# Mutations in a minibinder against a bacterial carbonic anhydrase

The binder covers the exposed side of a helix on a bacterial carbonic anhydrase, where valine and leucine side chains lie among lysines and acidic residues. It also reaches a nearby strand and the end of the target chain. All structures and binding effects here are model predictions, and experiments might show something different.

Target sequence: MNKHNCQNIVFHCIDFRLINETNDFIKNNYGECDIVSVAGSSKEIADGNNYLLKQIEISHNLHHSVKVILIHHSDCGAYKASYQFNNSKEEKDKQVEDMLKTELIIKEKFPDMTVEKVWAELEEDNVIFSKI

Starting design, a helical minibinder of 92 residues: QHHHHHHHSKKEDLEYMKRVKKIFLDEFEKQLKNDDDKSPEEIYKAEKRYKKLFKEEAKSYKPDLPDDEEFKKIYEDFKKKLEELVKKKLNQ

The predicted pose of the binder on its target:
Amino acid sequence: MNKHNCQNIVFHCIDFRLINETNDFIKNNYGECDIVSVAGSSKEIADGNNYLLKQIEISHNLHHSVKVILIHHSDCGAYKASYQFNNSKEEKDKQVEDMLKTELIIKEKFPDMTVEKVWAELEEDNVIFSKI
Amino acid sequence: QHHHHHHHSKKEDLEYMKRVKKIFLDEFEKQLKNDDDKSPEEIYKAEKRYKKLFKEEAKSYKPDLPDDEEFKKIYEDFKKKLEELVKKKLNQ
């Protein structure tokens, strides 16, 4: 049986507009990762979705991952379908809230893992990634 | 590569951490309610973890924020409210 190790598991949104830039960002900053692409990224973990937590458990137990990367992006369809926002700041604030909740949920269940939070700002001709 | 630079006032930075405080306290209370079988040791470990994560969030948001005197007041209030929740849980 060969070792199957990766250090990171990444959550990001399914949004096709960002997929190439997101894959490049992941590769350049984290290397090979387990990848979970789901509408709203960690939104459903913050809302209590145990299936997505199970993905972290599988990655941790079988691939020995030690870090969860949460990537959320501006102008997210999953968030706009769930909430009414008056402007982009309100949307970003809600998404950051969910990333904070998700971090606390992850640390409760997997205290040995660390969590990084990343914001992807969709611009007219570029995507800008920043740690938050 | 195009960047948006936001000039965050100190007031905005402190308001963000007040929001983080509310989010953290609400989640801490929720986690204590969802697991009635937590030992006192597990509860104290969770309290310590929340304190650490709160300061880490401040530093990640703005590297000098943990040294700010108004932030320190927010952090002391956060610690006090965590302690109150722990005492309530342990005394039931």
């Amino acid at each position: 049986m060969n070792k199957h190790n990766c250090q990171n598991i990444v959550f990001h949104c399914i949004d096709f507009r960002l997929i190439n830039e997101t894959n490049d960002f992941i590769k350049n900053n984290y290397g090979e990762c387990d990848i979970v692409s789901v509408a709203g990224s960690s939104k459903e973990i913050a809302d209590g979705n145990n299936y997505l937590l199970k993905q972290i458990e599988i990655s941790h137990n079988l691939h020995h991952s030690v870090k969860v990367i949460l990537i959320h992006h501006s102008d997210c369809g999953a968030y706009k379908a769930s909430y009414q926002f008056n402007n982009s700041k309100e949307e970003k604030d809600k998404q950051v809230e969910d990333m904070l909740k998700t971090e606390l949920i992850i640390k409760e269940k997997f205290p040995d893992m660390t969590v990084e939070k990343v914001w992807a700002e969709l611009e007219e001709d570029n995507v800008i990634f920043s740690k938050i | 590569q195009h960047h948006h630079h936001h000039h965050h006032s100190k007031k905005e930075d402190l308001e963000y951490m007040k929001r983080v405080k509310k989010i953290f306290l609400d989640e801490f209370e929720k986690q204590l309610k969802n697991d009635d079988d937590k030992s006192p040791e597990e509860i104290y470990k969770a309290e310590k973890r929340y304190k650490k994560l709160f300061k880490e969030e401040a530093k990640s948001y703005k590297p000098d924020l943990p040294d700010d005197e108004e932030f320190k007041k927010i952090y002391e209030d956060f610690k006090k409210k965590l302690e109150e929740l722990v005492k309530k849980k342990l005394n039931q």

From the binder's first helix, Tyr16, Ile23, Phe24 and Glu27 run along target Val96, Glu97, Leu100 and Leu104. Its second helix adds Tyr50 against target Leu104 and Leu53 against target Lys107, while binder Lys38 and Arg49 form salt bridges with target Glu108. Each step mutates the current lead, the best design so far. Residues not marked as the target's belong to the binder.

Step 1. The variant with Arg19 to Tyr and Leu53 to Trp may well bind about as tightly as the starting design, by prediction. Arg19 only grazes target Asp93, whereas Tyr19 hydrogen-bonds to that residue's backbone and rests on target Glu97 and Leu100. Trp53 spreads from target Lys107 onto Leu104 and Glu108. However, the binder shifts, Phe24 leaves target Leu100 and Gln31 loses its contacts, which may cancel the gains. Neither mutation is kept.

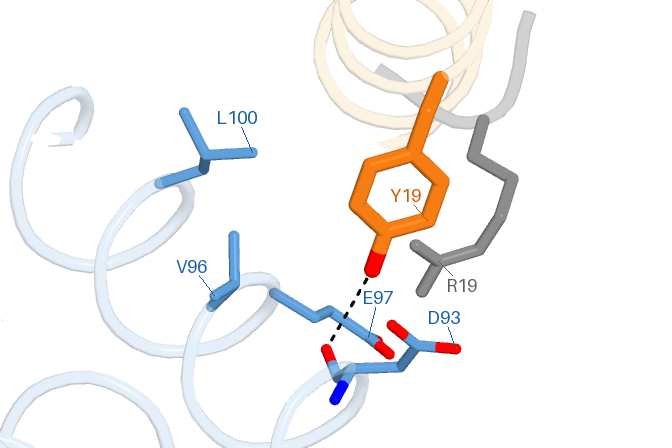
Arg19 to Tyr, with the old side chain gray, the new one orange, and target Asp93, Val96, Glu97 and Leu100 blue. Here and below, any dashes link polar atoms that lie close in one sampled model; the text goes by what most predictions agree on, which may be fewer bonds.

Step 2. The predicted effect of His4 to Phe, Val20 to Ser, Phe24 to Tyr and Gln31 to His on binding is strongly detrimental. Phe4 finds a separate patch around target Phe25 and Phe129, but Tyr24 lacks the contact with target Leu100, and His31 lacks the hydrogen bond to the target Leu104 backbone. New hydroxyls beside the target's leucines may suit that nonpolar surface poorly. The lead is unchanged.

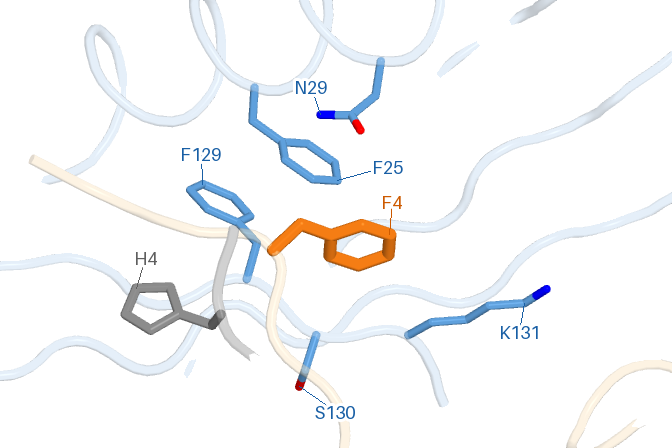
His4 to Phe near target Phe25, Phe129, Ser130 and Lys131, with the old binder laid onto the new pose.

Step 3. Upon mutation of Gln31 to Glu, Lys38 to Met, Tyr50 to Asp and Leu53 to Phe, the complex is predicted to form less readily. Target Glu108 loses its salt bridge to Lys38 and faces the like charge of Glu31, while Asp50 gives up the tyrosine's packing on target Leu104. The broader reach of Phe53 apparently does not compensate, and the set is dropped.

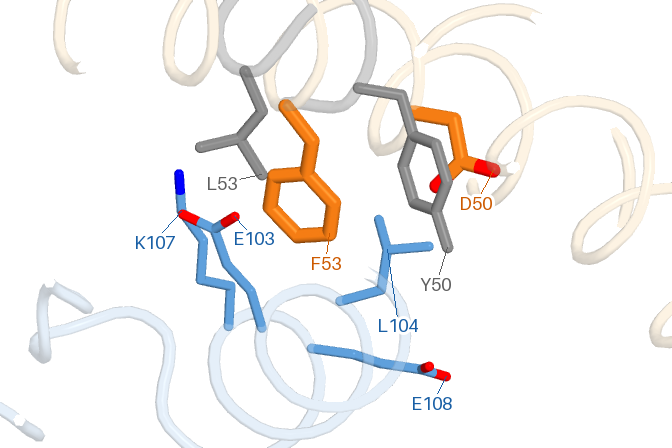
Leu53 to Phe and Tyr50 to Asp, with target Glu103, Leu104, Lys107 and Glu108.

Step 4. The variant with Arg19 to Lys and Phe24 to Met is expected to bind far less tightly than the current lead. Lys19 sits near target Lys89, where repulsion is plausible. Met24 holds target Leu104 but not Leu100, suggesting that a flexible chain fills this space less well than the ring. Both mutations are discarded.

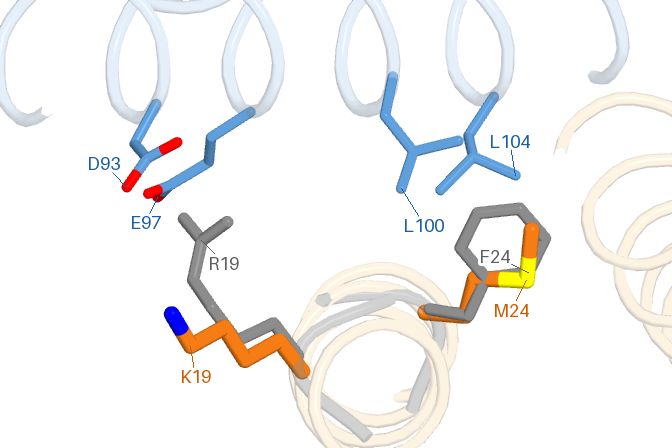
Phe24 to Met and Arg19 to Lys, with target Asp93, Glu97, Leu100 and Leu104.

Step 5. The modelled effect of Tyr50 to Trp and Glu57 to Ala on binding is strongly detrimental. Trp50 stays on target Leu104 and adds a hydrogen bond to target Glu108. Ala57, however, retains neither the packing on target Leu100 nor the salt bridge to target Lys117, probably because it is too short. The pose shifts, other contacts loosen, and the starting design remains the lead.

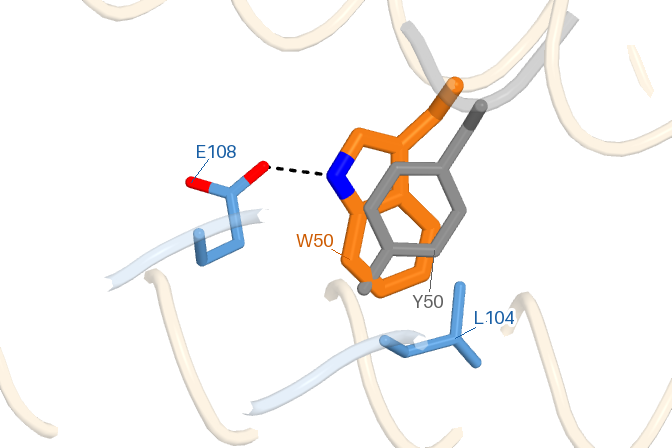
Tyr50 to Trp beside target Leu104 and Glu108.

Step 6. Upon mutation of Arg49 to Phe and Leu53 to Phe, the complex is predicted to form less readily. Both rings lie against target Lys107, and Phe53 also meets target Glu103 and Leu104. In the shifted pose, target Glu108 loses its salt bridges to Arg49 and Lys38, and Gln31 disengages. The added packing seems not to repay these polar losses, and the pair is not kept.

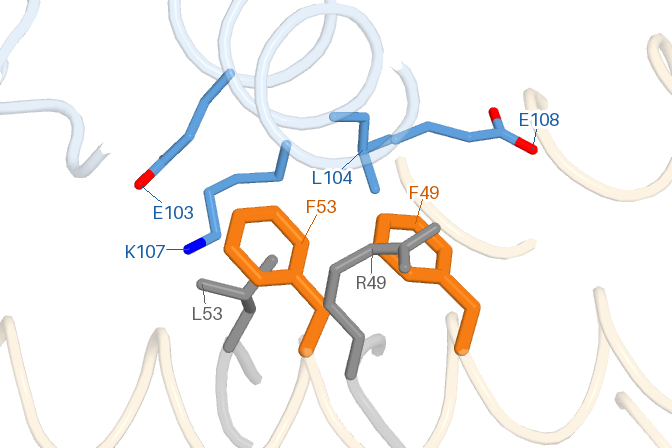
Leu53 to Phe and Arg49 to Phe, with target Glu103, Leu104, Lys107 and Glu108.

Step 7. The variant with His2 to Tyr, Arg19 to Lys, Phe24 to Met and Tyr50 to Phe is expected to bind far less tightly than the current lead. The binder's N-terminal tail attaches around target Phe129, and Lys19 pairs with target Asp93, though close to target Lys89. Meanwhile Met24 misses target Leu100, Phe50 leaves target Leu104, and Gln31 and Lys38 let go. As in step 2, tail contacts appear not to offset losses at the main site, and the variant is dropped.

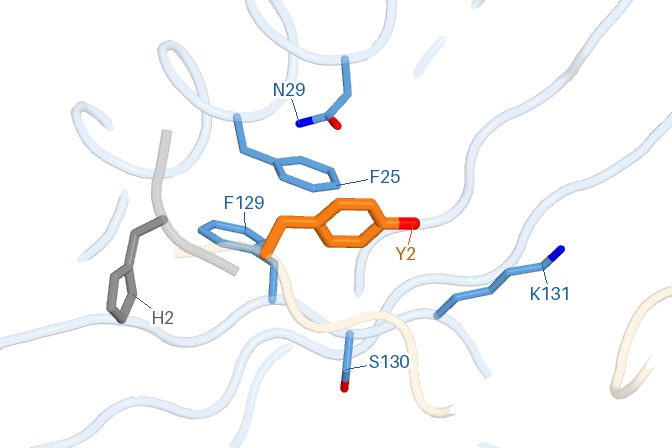
His2 to Tyr near target Phe25, Asn29, Phe129 and Ser130, with the old binder laid onto the new pose.

Step 8. The predicted effect of Tyr16 to Phe and Tyr61 to Leu on binding is favorable. Tyr16 touches only target Val96, whereas Phe16 also lies against target Asp93 and Glu97, perhaps because the ring settles more closely without its hydroxyl. Position 61 makes no lasting contact before or after, although an indirect contribution is possible. Val20 replaces Ile23 on target Leu100, and Glu57 parts from target Glu103 and Lys117. This variant becomes the current lead.

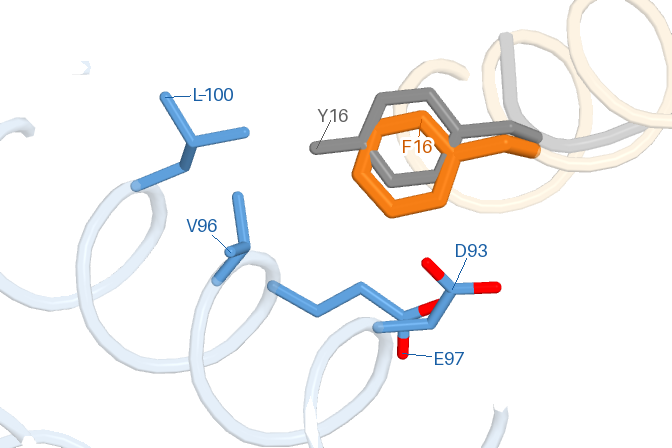
Tyr16 to Phe among target Asp93, Val96, Glu97 and Leu100, with the old binder laid onto the new pose.

Step 9. Upon mutation of Gln31 to Leu and Asp35 to Asn, the complex is predicted to form far less readily. Asn35 removes a like charge near target Glu108, but Leu31 loses the glutamine's contact with that residue. The binder moves, separating Arg19 from target Asp93, Glu27 from target Leu104 and Glu57 from target Leu100. These losses probably outweigh any relief of repulsion, and the lead stands.

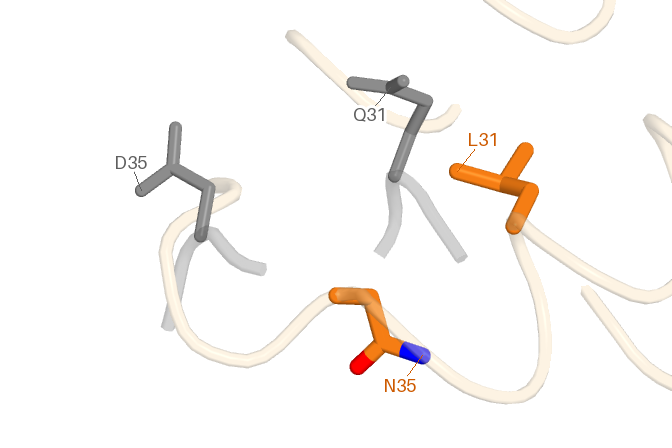
Gln31 to Leu and Asp35 to Asn, with the old binder laid onto the new pose and no target residue near enough to draw.

Step 10. The variant with Lys38 to Ile and Leu53 to Phe is expected to bind far less tightly than the current lead. Ile38 cannot form the salt bridge to target Glu108, and Phe53 trades target Glu103 for Leu104 and Lys107. Phe16 also slips off target Asp93 and Glu97. Every variant with Phe or Trp at position 53 shifts the pose, suggesting that a large ring there displaces the binder. Neither mutation is retained.

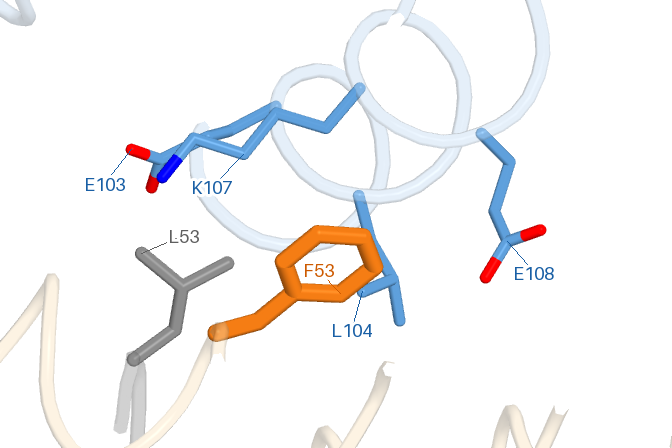
Leu53 to Phe beside target Glu103, Leu104, Lys107 and Glu108.

Step 11. The computed effect of Glu12 to Pro, Phe24 to Arg, Leu53 to Ile and Ser60 to Gln on binding is strongly detrimental. The variant cannot be placed reliably on the target, so contacts offer no explanation. On general grounds, proline may disturb the first helix, and arginine puts a charge where Phe24 meets target Leu104. The set is discarded.

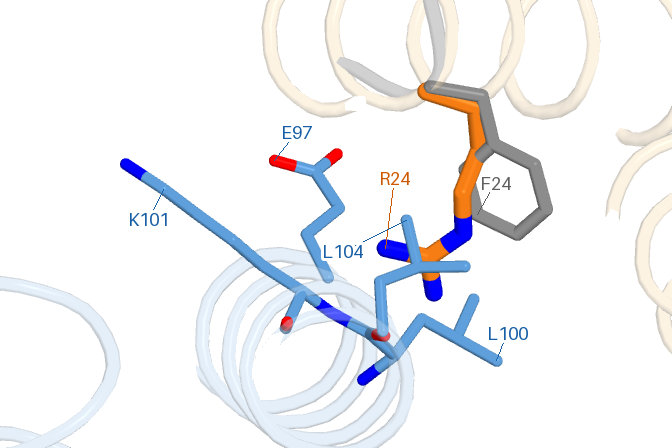
Phe24 to Arg near target Glu97, Leu100, Lys101 and Leu104, with the variant laid onto the earlier design's pose.

Step 12. Upon mutation of Arg49 to Phe, Leu53 to His, Glu57 to Gln and Glu83 to Asp, the complex is predicted to form more readily. His53 keeps the packing on target Glu103 and adds a hydrogen bond to it. Gln57 stays on target Leu100 and hydrogen-bonds to target Lys117, without bringing a negative charge near target Glu103. Phe49 retains target Lys107 but gives up the salt bridge to target Glu108, and Asp83 lies outside the interface. Leu61 now rests on target Val96 and Leu100. The new hydrogen bonds are a plausible cause, though no mutation is tested alone. All four are carried forward.

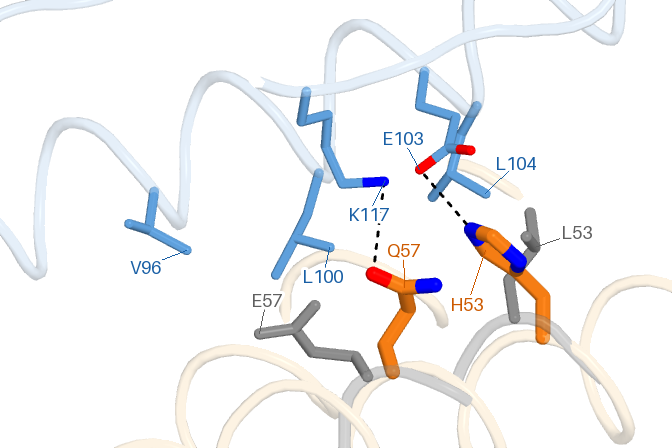
Glu57 to Gln and Leu53 to His, with target Leu100, Glu103, Leu104 and Lys117.

Step 13. The variant with Glu12 to Asp and Phe16 to Tyr is expected to bind far less tightly than the current lead. Asp12 loses only a marginal contact with target Lys89. Tyr16 again touches just target Val96, and Arg19 loses its salt bridge to target Glu97 as the pose shifts. Together with step 8, this suggests that the hydroxyl is unfavorable, although neither step isolates it. The lead is unchanged.

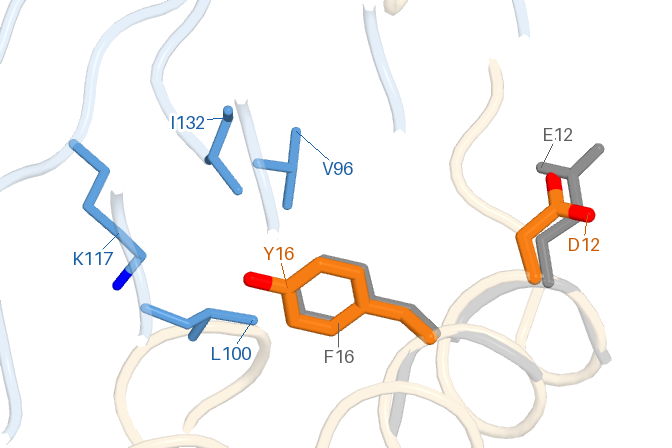
Phe16 to Tyr and Glu12 to Asp, with target Val96, Leu100, Lys117 and Ile132 and the old binder laid onto the new pose.

Step 14. The predicted effect of Phe16 to Leu and Ile23 to Val on binding is strongly detrimental. Leu16 leaves target Asp93, Val96 and Glu97 for Ile132, and Arg19 parts from target Glu97. Val23 keeps the isoleucine's contacts and adds target Leu100, so the missing ring at position 16 is the likelier cause. Both mutations are dropped.

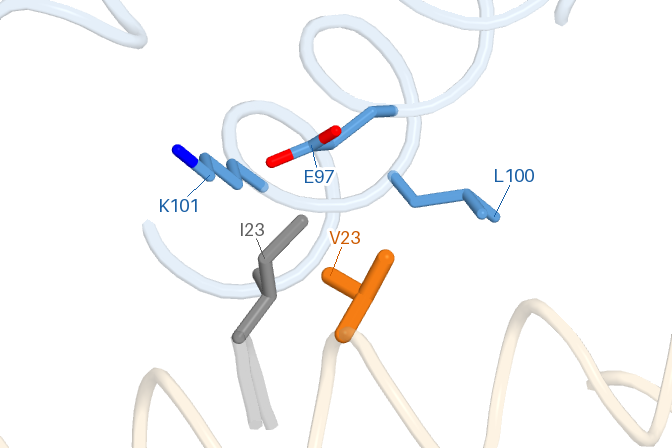
Ile23 to Val beside target Glu97, Leu100 and Lys101.

Step 15. Upon mutation of His8 to Leu, Glu12 to Asn, Gln31 to Glu and Ser60 to Lys, the complex is predicted to form about as readily. Leu8 and Asn12 make no lasting contact. Lys60 lies against target Ile132 and hydrogen-bonds to its backbone, whereas Glu31 lacks the hydrogen bond to target Leu104 and Lys38 loses its salt bridge. Gains and losses may balance, and the current lead stays.

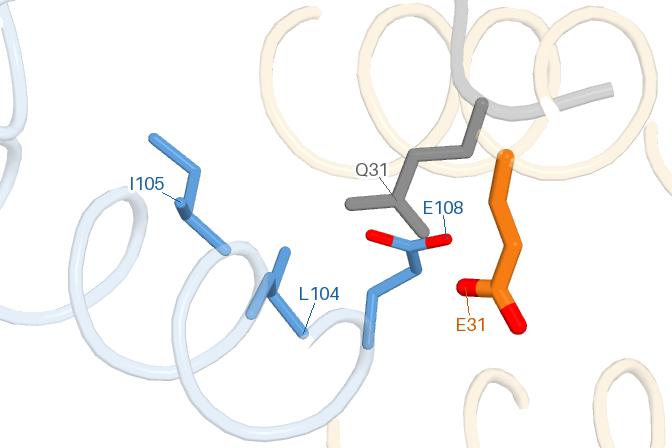
Gln31 to Glu beside target Leu104, Ile105 and Glu108.

Step 16. The variant with Lys21 to Met, Glu27 to Arg, Gln31 to Leu and Gln57 to Met is expected to bind far less tightly than the current lead. Met21 stays clear of the target, and Arg27 gains a salt bridge to target Glu108. Replacing the glutamines, however, removes their hydrogen bonds to target Leu104 and Lys117, and Phe16 slides off target Asp93 and Glu97. The new charge pair seems insufficient to compensate, and the set is not kept.

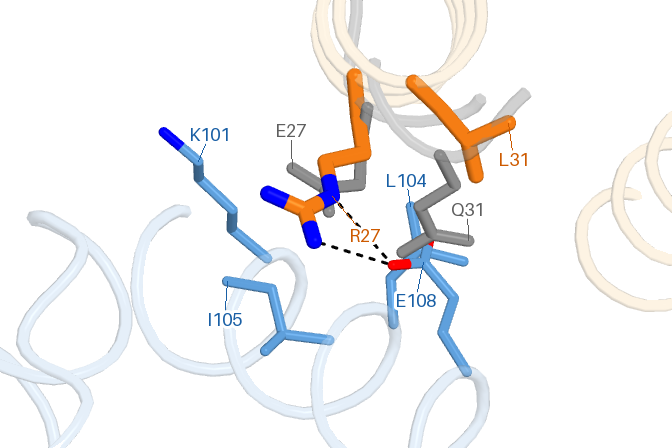
Glu27 to Arg and Gln31 to Leu, with target Lys101, Leu104, Ile105 and Glu108.

The best design is that of step 12, which carries Tyr16 to Phe, Arg49 to Phe, Leu53 to His, Glu57 to Gln, Tyr61 to Leu and Glu83 to Asp. It is predicted to bind far better than the starting design, and its interface is modelled with confidence.

Final sequence: QHHHHHHHSKKEDLEFMKRVKKIFLDEFEKQLKNDDDKSPEEIYKAEKFYKKHFKEQAKSLKPDLPDDEEFKKIYEDFKKKLDELVKKKLNQ

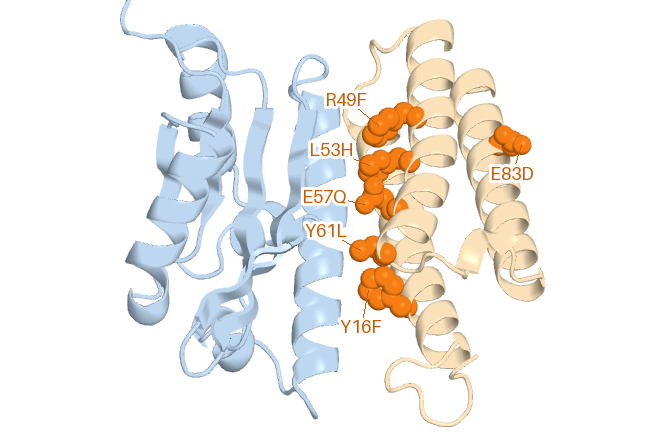
The final complex, with the target pale blue, the binder pale orange and side chains that differ from the start as orange spheres.

For this target, the predictions favor nonpolar cover along its exposed helix, bordered by polar partners. The cover comes from Phe16 on target Asp93, Val96 and Glu97, Val20 and Leu61 on target Leu100, Ile23 on target Glu97 and Lys101, Phe24 and Tyr50 on target Leu104, and Phe49 on target Lys107. At the border, they favor hydrogen-bonding side chains: Gln31 for the target Leu104 backbone, His53 for target Glu103 and Gln57 for target Lys117. Positive charges complete it, with Arg19 facing target Asp93 and Glu97, and Lys38 facing target Glu108. The predictions disfavor variants that replace Phe16 or Phe24, put nonpolar residues at positions 31, 38 or 57, or place Phe at 53, and they give no reward for tail contacts gained at the expense of the main site. Because every step combines mutations, these preferences for single positions remain inferences.